Interviewer: What is the target, and where does the binder sit?

Designer: It is C4532_01160, a bacterial UPF0235 protein, or possibly one domain of it. The site spans a strand, nearby loops and helical surfaces. The binder is a nanobody, numbered sequentially along its chain. Every structure and outcome here is a computer prediction, not a measurement.

Interviewer: The target sequence is: MAYLQGTEQGTVVNVRVQPRSSVNGVAGVADDCLKVRVNAPPIEGAANEACRELLAKAFGIGKARVEILSGSKSRTKRILLKNLDEGTASDRIARLLQEYRPKR

The starting nanobody, our first parent sequence, is: QVKLEESGGGSVQAGGSLRLSCAASGHTLSGGDVGWFRQVPGKEREGVARIRISSGSTWYADSVRDRFTISQDNAKNTVYLQMNSLKLEDTAIYYCTLMRRIGNTDSFVILVWGQGTQVTVSS

A model of the two together, with the target as the first chain:
């Protein structure tokens, strides 16, 4: 919702990153950000690459289509999903997160 | 709504043992991974151990390898963390979480966290 914004070039996602985690994972939405955890060493750039790879997997696009627009040295990042419209991006992430509801 | 309840925390002298339990309700654990994380106040939560329910495959952080063992009892929809040879630095709040892989990748969706159980190790 507020963490996704459609643009001419694709969809911008606001991401809050917890680095040096034991897993690469999407952890829900809070505070107008998609919350993610990444397993990366404390080396400049490693968390960014882990984050790009995670978002590529979560949104079902190639890693080359994931571009960090701002916040490369920050835990809060604006990231472009190139050529992915907001509706499709919203549907894909909502599908991933639907497991917060019980299944029968 | 899936719920996870941790239990088994408490105080123990260094070198001692504790067993934590993570019982799931509202959803079966089958098809998922269950992880244990811990948090020292003022620090980030760190992963401790993880088990893939379908296969029994396990992962451990280097700091706890050979001292902690994660296991499952599928009939009780429960995962355990056996903690042996406890050290002062193991003092933390321990959280369990249910996760699911994104497709066949090594990335996850974190579905739910438990409320946490305190483990305190003293000299």

How do they meet?

Designer: Mostly through the binder's CDR3 loop. Its F108 and I110 make backbone hydrogen bonds along the target's N24–V26 stretch, while its I102 lies against target K57, A58 and L96. In the framework, binder E44 forms a salt bridge with target R75.

Interviewer: What does the first step, D106G/S107T in CDR3, do?

Designer: It is a large predicted loss, with no reliable placement on the target. D106 forms a salt bridge with target K57, and S107 rests on target N24. Glycine removes the charge and threonine adds a branch, so either swap could be responsible.

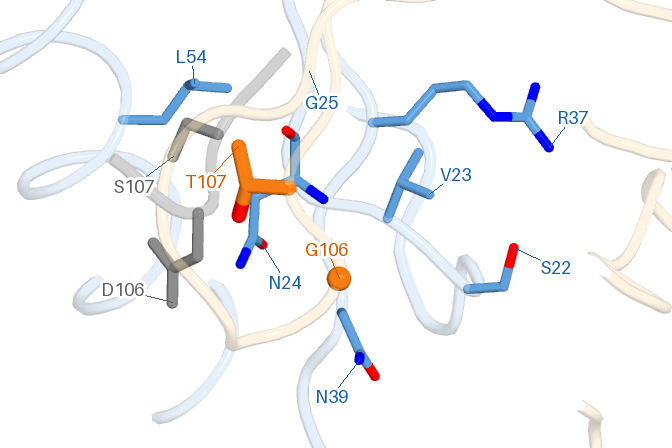
D106G/S107T overlaid on the parent's pose near target N24 and L54, with old side chains gray, new ones orange and target residues blue. Only one of the repeated predictions is pictured each time, with dashes for its possible hydrogen bonds; some don't hold up in repeat predictions, and the text doesn't count them.

Interviewer: And R50G/I110D/L111S?

Designer: Computed binding falls sharply, and the complex becomes uncertain. R50, in CDR2, only grazes target V23, but I110 covers target A27 and R37, and L111 meets target Y100. Small polar replacements probably give up useful hydrophobic packing.

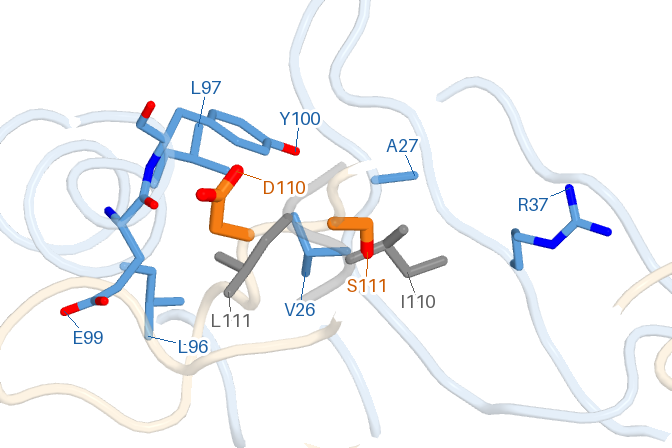
I110D/L111S overlaid on the parent's pose near target A27, R37 and Y100.

Interviewer: How about S107A/I110L?

Designer: That is predicted to be beneficial and becomes the parent sequence. Position 107 shifts from target N24 to K57. L110 keeps the backbone bond to target V26 and packs on G25 where isoleucine met A27 and R37. Leucine branches farther from the backbone, which may suit this strand, though neither swap is isolated.

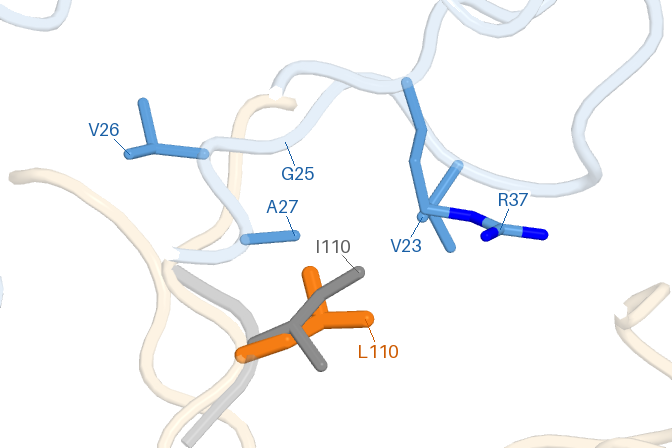
I110L beside target G25, V26, A27 and R37.

Interviewer: What happens with G32A/T105V?

Designer: It scores below the parent sequence. In CDR1, A32 brushes target Y100, where glycine had no lasting contact. V105 leans on target K57 as threonine did, and binder I102 also reaches that lysine. These contacts don't explain the drop.

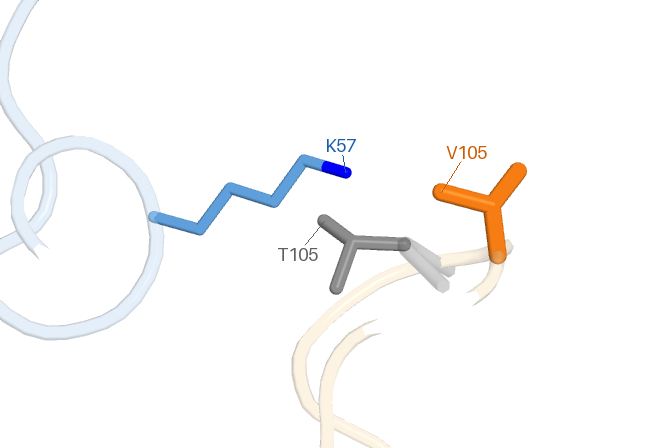
T105V beside target K57.

Interviewer: Next, F108K/V109F/L111W?

Designer: The model finds this much less likely to bind and settles on no pose. F108 pairs with the target strand, V109 sits on target L96 and L97, and L111 on Y100. A new charge and two larger rings may disrupt that fit.

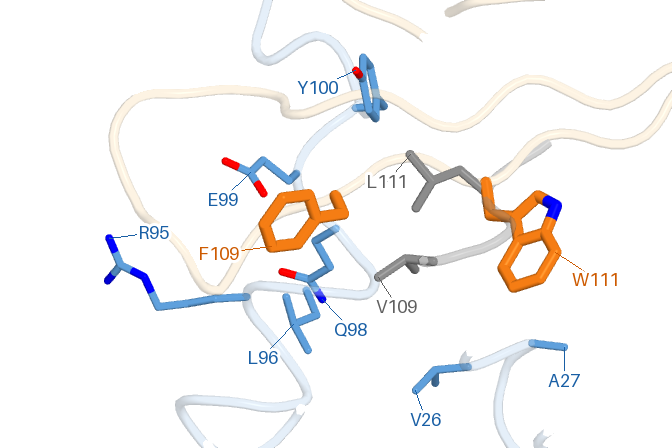
V109F/L111W overlaid on the parent's pose near target L96 and Y100.

Interviewer: What about G32V/I102E?

Designer: It is predicted to be strongly deleterious, leaving no dependable complex. G32 has no stable contact, whereas I102 lies on target A58 and L96. A carboxylate probably suits that nonpolar patch poorly, though valine could also strain CDR1.

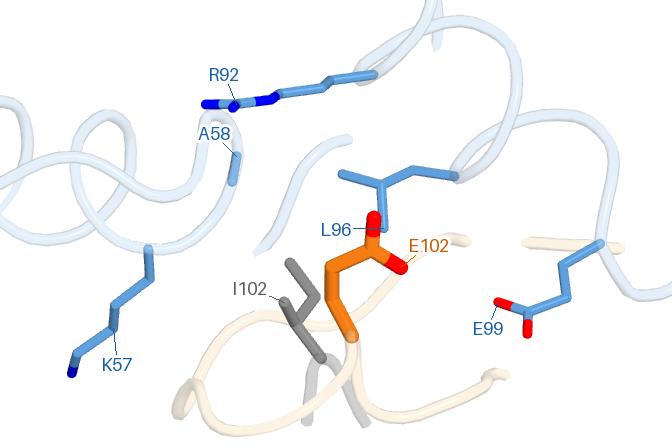
I102E overlaid on the parent's pose near target A58 and L96.

Interviewer: And I102F/T105N?

Designer: Computed binding goes up, making this the parent sequence. F102 keeps target A58 and L96 and adds K57, which position 105 releases. Binder F37 gains target R37, while binder G47 loses a backbone bond to target S22. The broad ring plausibly covers the helical patch better, but the swaps share the credit.

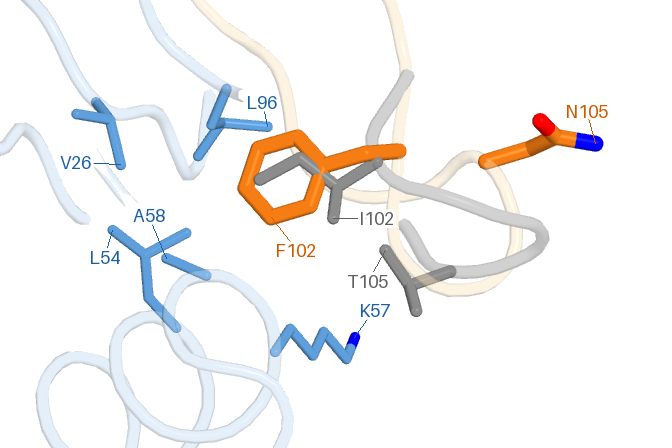
I102F/T105N near target L54, K57, A58 and L96.

Interviewer: How does F102L/D106E/L110Y fare?

Designer: It scores far below the parent sequence, without a trustworthy pose. It removes the ring at 102, lengthens the acid that pairs with target K57 near the like-charged E53, and puts a bulky tyrosine where leucine meets target G25 and A27. Any of these could matter.

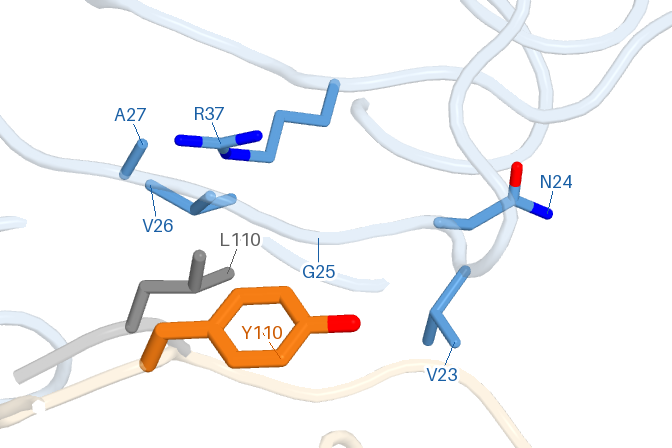
L110Y beside target G25, V26 and A27.

Interviewer: What of R50V/G103Y?

Designer: Another large predicted loss, with the binder's position unresolved. R50 rests on target V23, and G103 just reaches target K57. Valine shortens the first side chain, while tyrosine may restrict a bend in CDR3 that glycine allows.

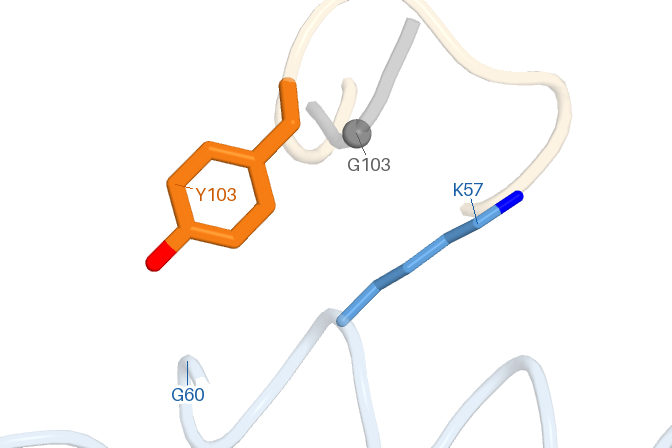
G103Y beside target K57 and G60.

Interviewer: And S30W/G103W?

Designer: Computed binding drops steeply, although a pose remains. Position 30, in CDR1, stays off the target. W103 now presses on target K57, and binder M99 gains target V23. Added contact doesn't explain a loss, but both large replacements at 103 fit a need for glycine's flexibility.

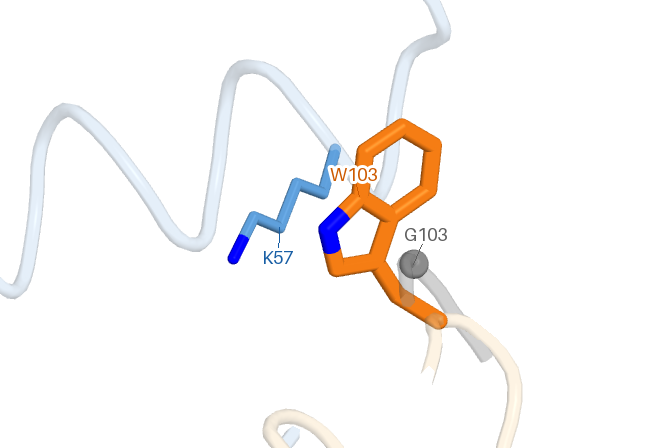
G103W beside target K57.

Interviewer: What does R100H/F102M do?

Designer: It is predicted to be deleterious. H100 packs on target Y100, giving up arginine's hydrogen bond to the target L96 backbone and its contact with E99. M102 keeps target A58 and L96 but trades K57 for V26. Binder D106 loses its salt bridge too. New packing elsewhere apparently fails to offset those polar links.

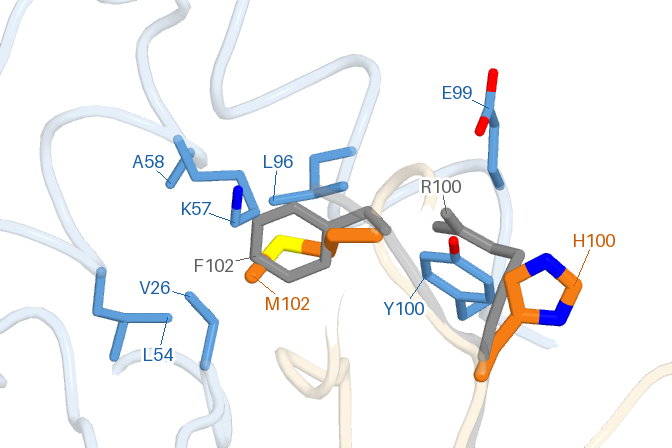
R100H/F102M near target K57, A58, L96 and Y100.

Interviewer: Then R50K/R100I/F102Y?

Designer: By the model, this is far less likely to bind, and no clear pose emerges. Lysine keeps the charge near target V23, but isoleucine cannot supply R100's side-chain hydrogen bond. Tyrosine also brings a hydroxyl to the patch around target A58 and L96, where burying it may be costly.

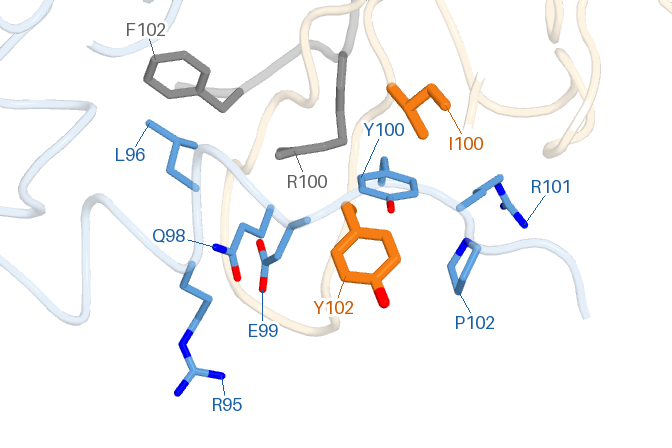
R100I/F102Y overlaid on the parent's pose near target L96, E99 and Y100.

Interviewer: How about T28F/L98H/A107S?

Designer: It is a predicted gain and becomes the parent sequence. Positions 28 in CDR1 and 98 in CDR3 make no lasting target contact before or after. The restored S107 skims target N24, L54 and K57, as alanine did. Binder F102 gains target V26, L110 gains V23, and target A27 passes from L110 to L111. The loop may be settling differently, but the swapped residues' own contacts offer no explanation.

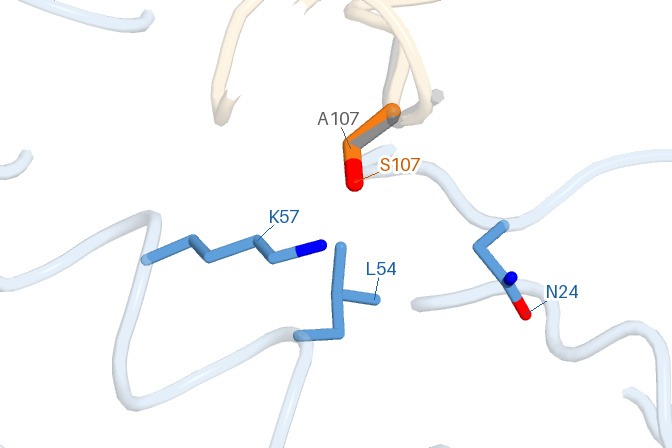
A107S beside target N24, L54 and K57.

Interviewer: And F102M/F108Q?

Designer: Computed binding goes down sharply, with no convincing complex. F102 spans target V26, L54, K57, A58 and L96, while F108 covers V23. Glutamine could in principle keep the backbone bonds at 108, so losing the rings is the likelier problem.

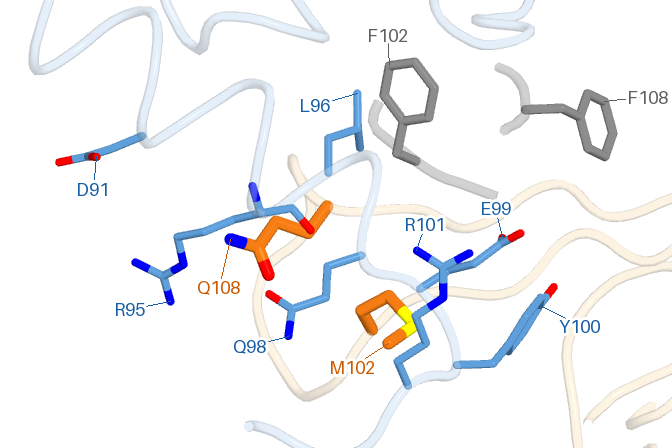
F102M/F108Q overlaid on the parent's pose near target R95, L96 and Y100.

Interviewer: What happens with R50V/S107K/F108A?

Designer: It is predicted to be highly deleterious, and the placement is uncertain. R50 only brushes target S22 and V23. Lysine at 107 would bring positive charge near target K57, and alanine strips away the ring covering V23, both plausible costs.

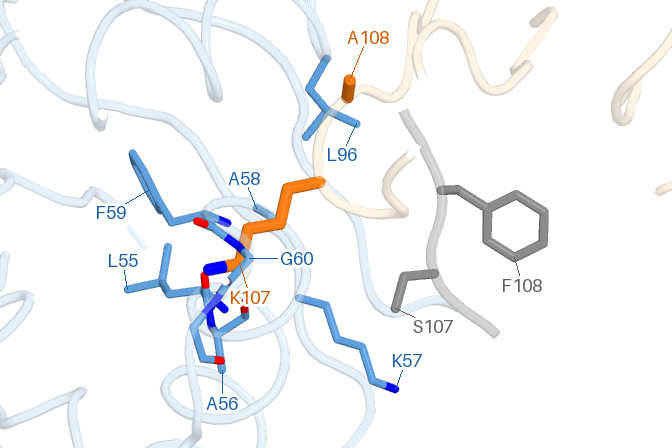
S107K/F108A overlaid on the parent's pose near target K57, A58 and L96.

Interviewer: What about R100L/F102I/L111V?

Designer: It scores well below the parent sequence, while retaining a pose. L100 lies on target E99 and Y100 without the bond to L96. I102 holds only target K57 and A58, and V111 keeps A27 but loses L97. Binder E44 gains a hydrogen bond to target Q18, but the smaller side chains seem to leave the helices poorly covered.

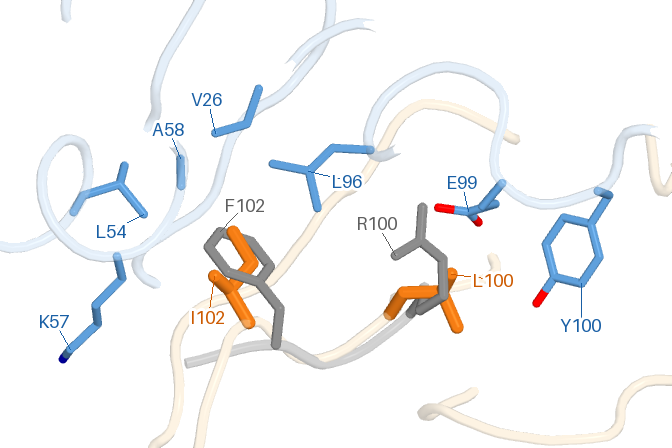
R100L/F102I near target K57, A58, L96 and Y100.

Interviewer: And S107Y/L110V?

Designer: The predicted loss is large. Y107 packs fully against target N24, L54 and K57, yet binder D106 loses its salt bridge and F102 loses target V26. V110 keeps its backbone bond but exchanges target V23, G25 and R37 for A27. Despite new contacts elsewhere, tyrosine may displace the loop while valine reaches too little.

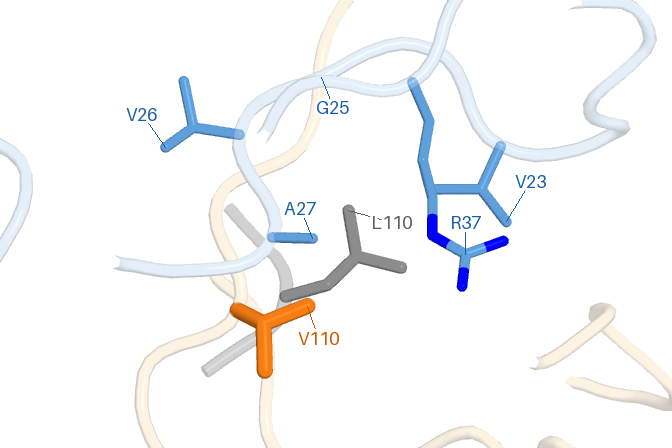
L110V beside target V23, G25, A27 and R37.

Interviewer: How does R100K/F108G fare?

Designer: The model considers it much less likely to bind and cannot place it reliably. Lysine keeps the charge but may not reproduce arginine's bond to target L96. Glycine removes the packing on target V23 and may loosen the paired backbone.

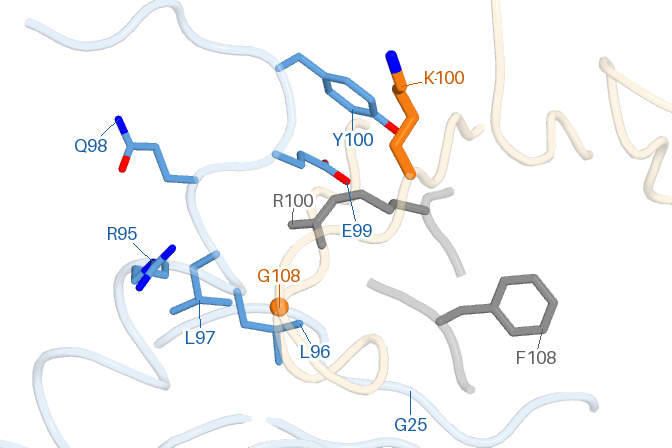
R100K/F108G overlaid on the parent's pose near target G25, L96 and E99.

Interviewer: And S107I/V109L/L110I?

Designer: Computed binding falls a long way, with no settled pose. Isoleucine adds bulk near target N24, L54 and K57, leucine enlarges the residue on L96, and position 110 branches differently against the strand. Shape probably matters here as much as hydrophobicity.

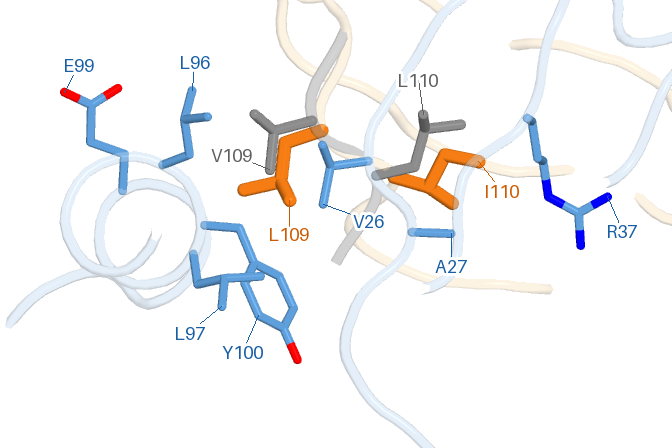
V109L/L110I overlaid on the parent's pose near target V26, R37 and L96.

Interviewer: Which design comes out best overall?

Designer: The one carrying T28F/L98H/I102F/T105N/I110L. It has a confidently modelled interface and scores far above the start. Its sequence is: QVKLEESGGGSVQAGGSLRLSCAASGHFLSGGDVGWFRQVPGKEREGVARIRISSGSTWYADSVRDRFTISQDNAKNTVYLQMNSLKLEDTAIYYCTHMRRFGNNDSFVLLVWGQGTQVTVSS

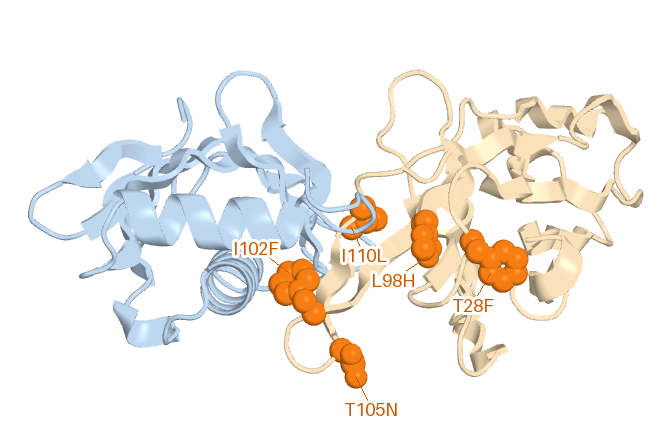
The final complex, with the target pale blue, the binder pale orange and side chains that differ from the start as orange spheres.

Interviewer: So what does this target want from a binder?

Designer: The predictions favor a CDR3 that pairs with the target strand and covers the neighboring helices. Binder F108 and L110 supply backbone bonds to target N24 and V26, with their ring and leucine side chain lying over V23 and G25. Phenylalanine at 102 covers the patch around target L54, A58 and L96, supported by modest hydrophobic residues, V109 and L111.

Around that core, they favor arginine at 100 for the target L96 backbone and aspartate at 106 for target K57. Framework E44 and R45, which meet target Q18, R37 and R75, are never varied.

They favor keeping glycine at 103 and serine or alanine at 107, and avoiding charges at 102, 108 and 110, oversized residues along the strand, and loss of either phenylalanine ring. Since every step combines swaps, each preference for a single position remains an inference.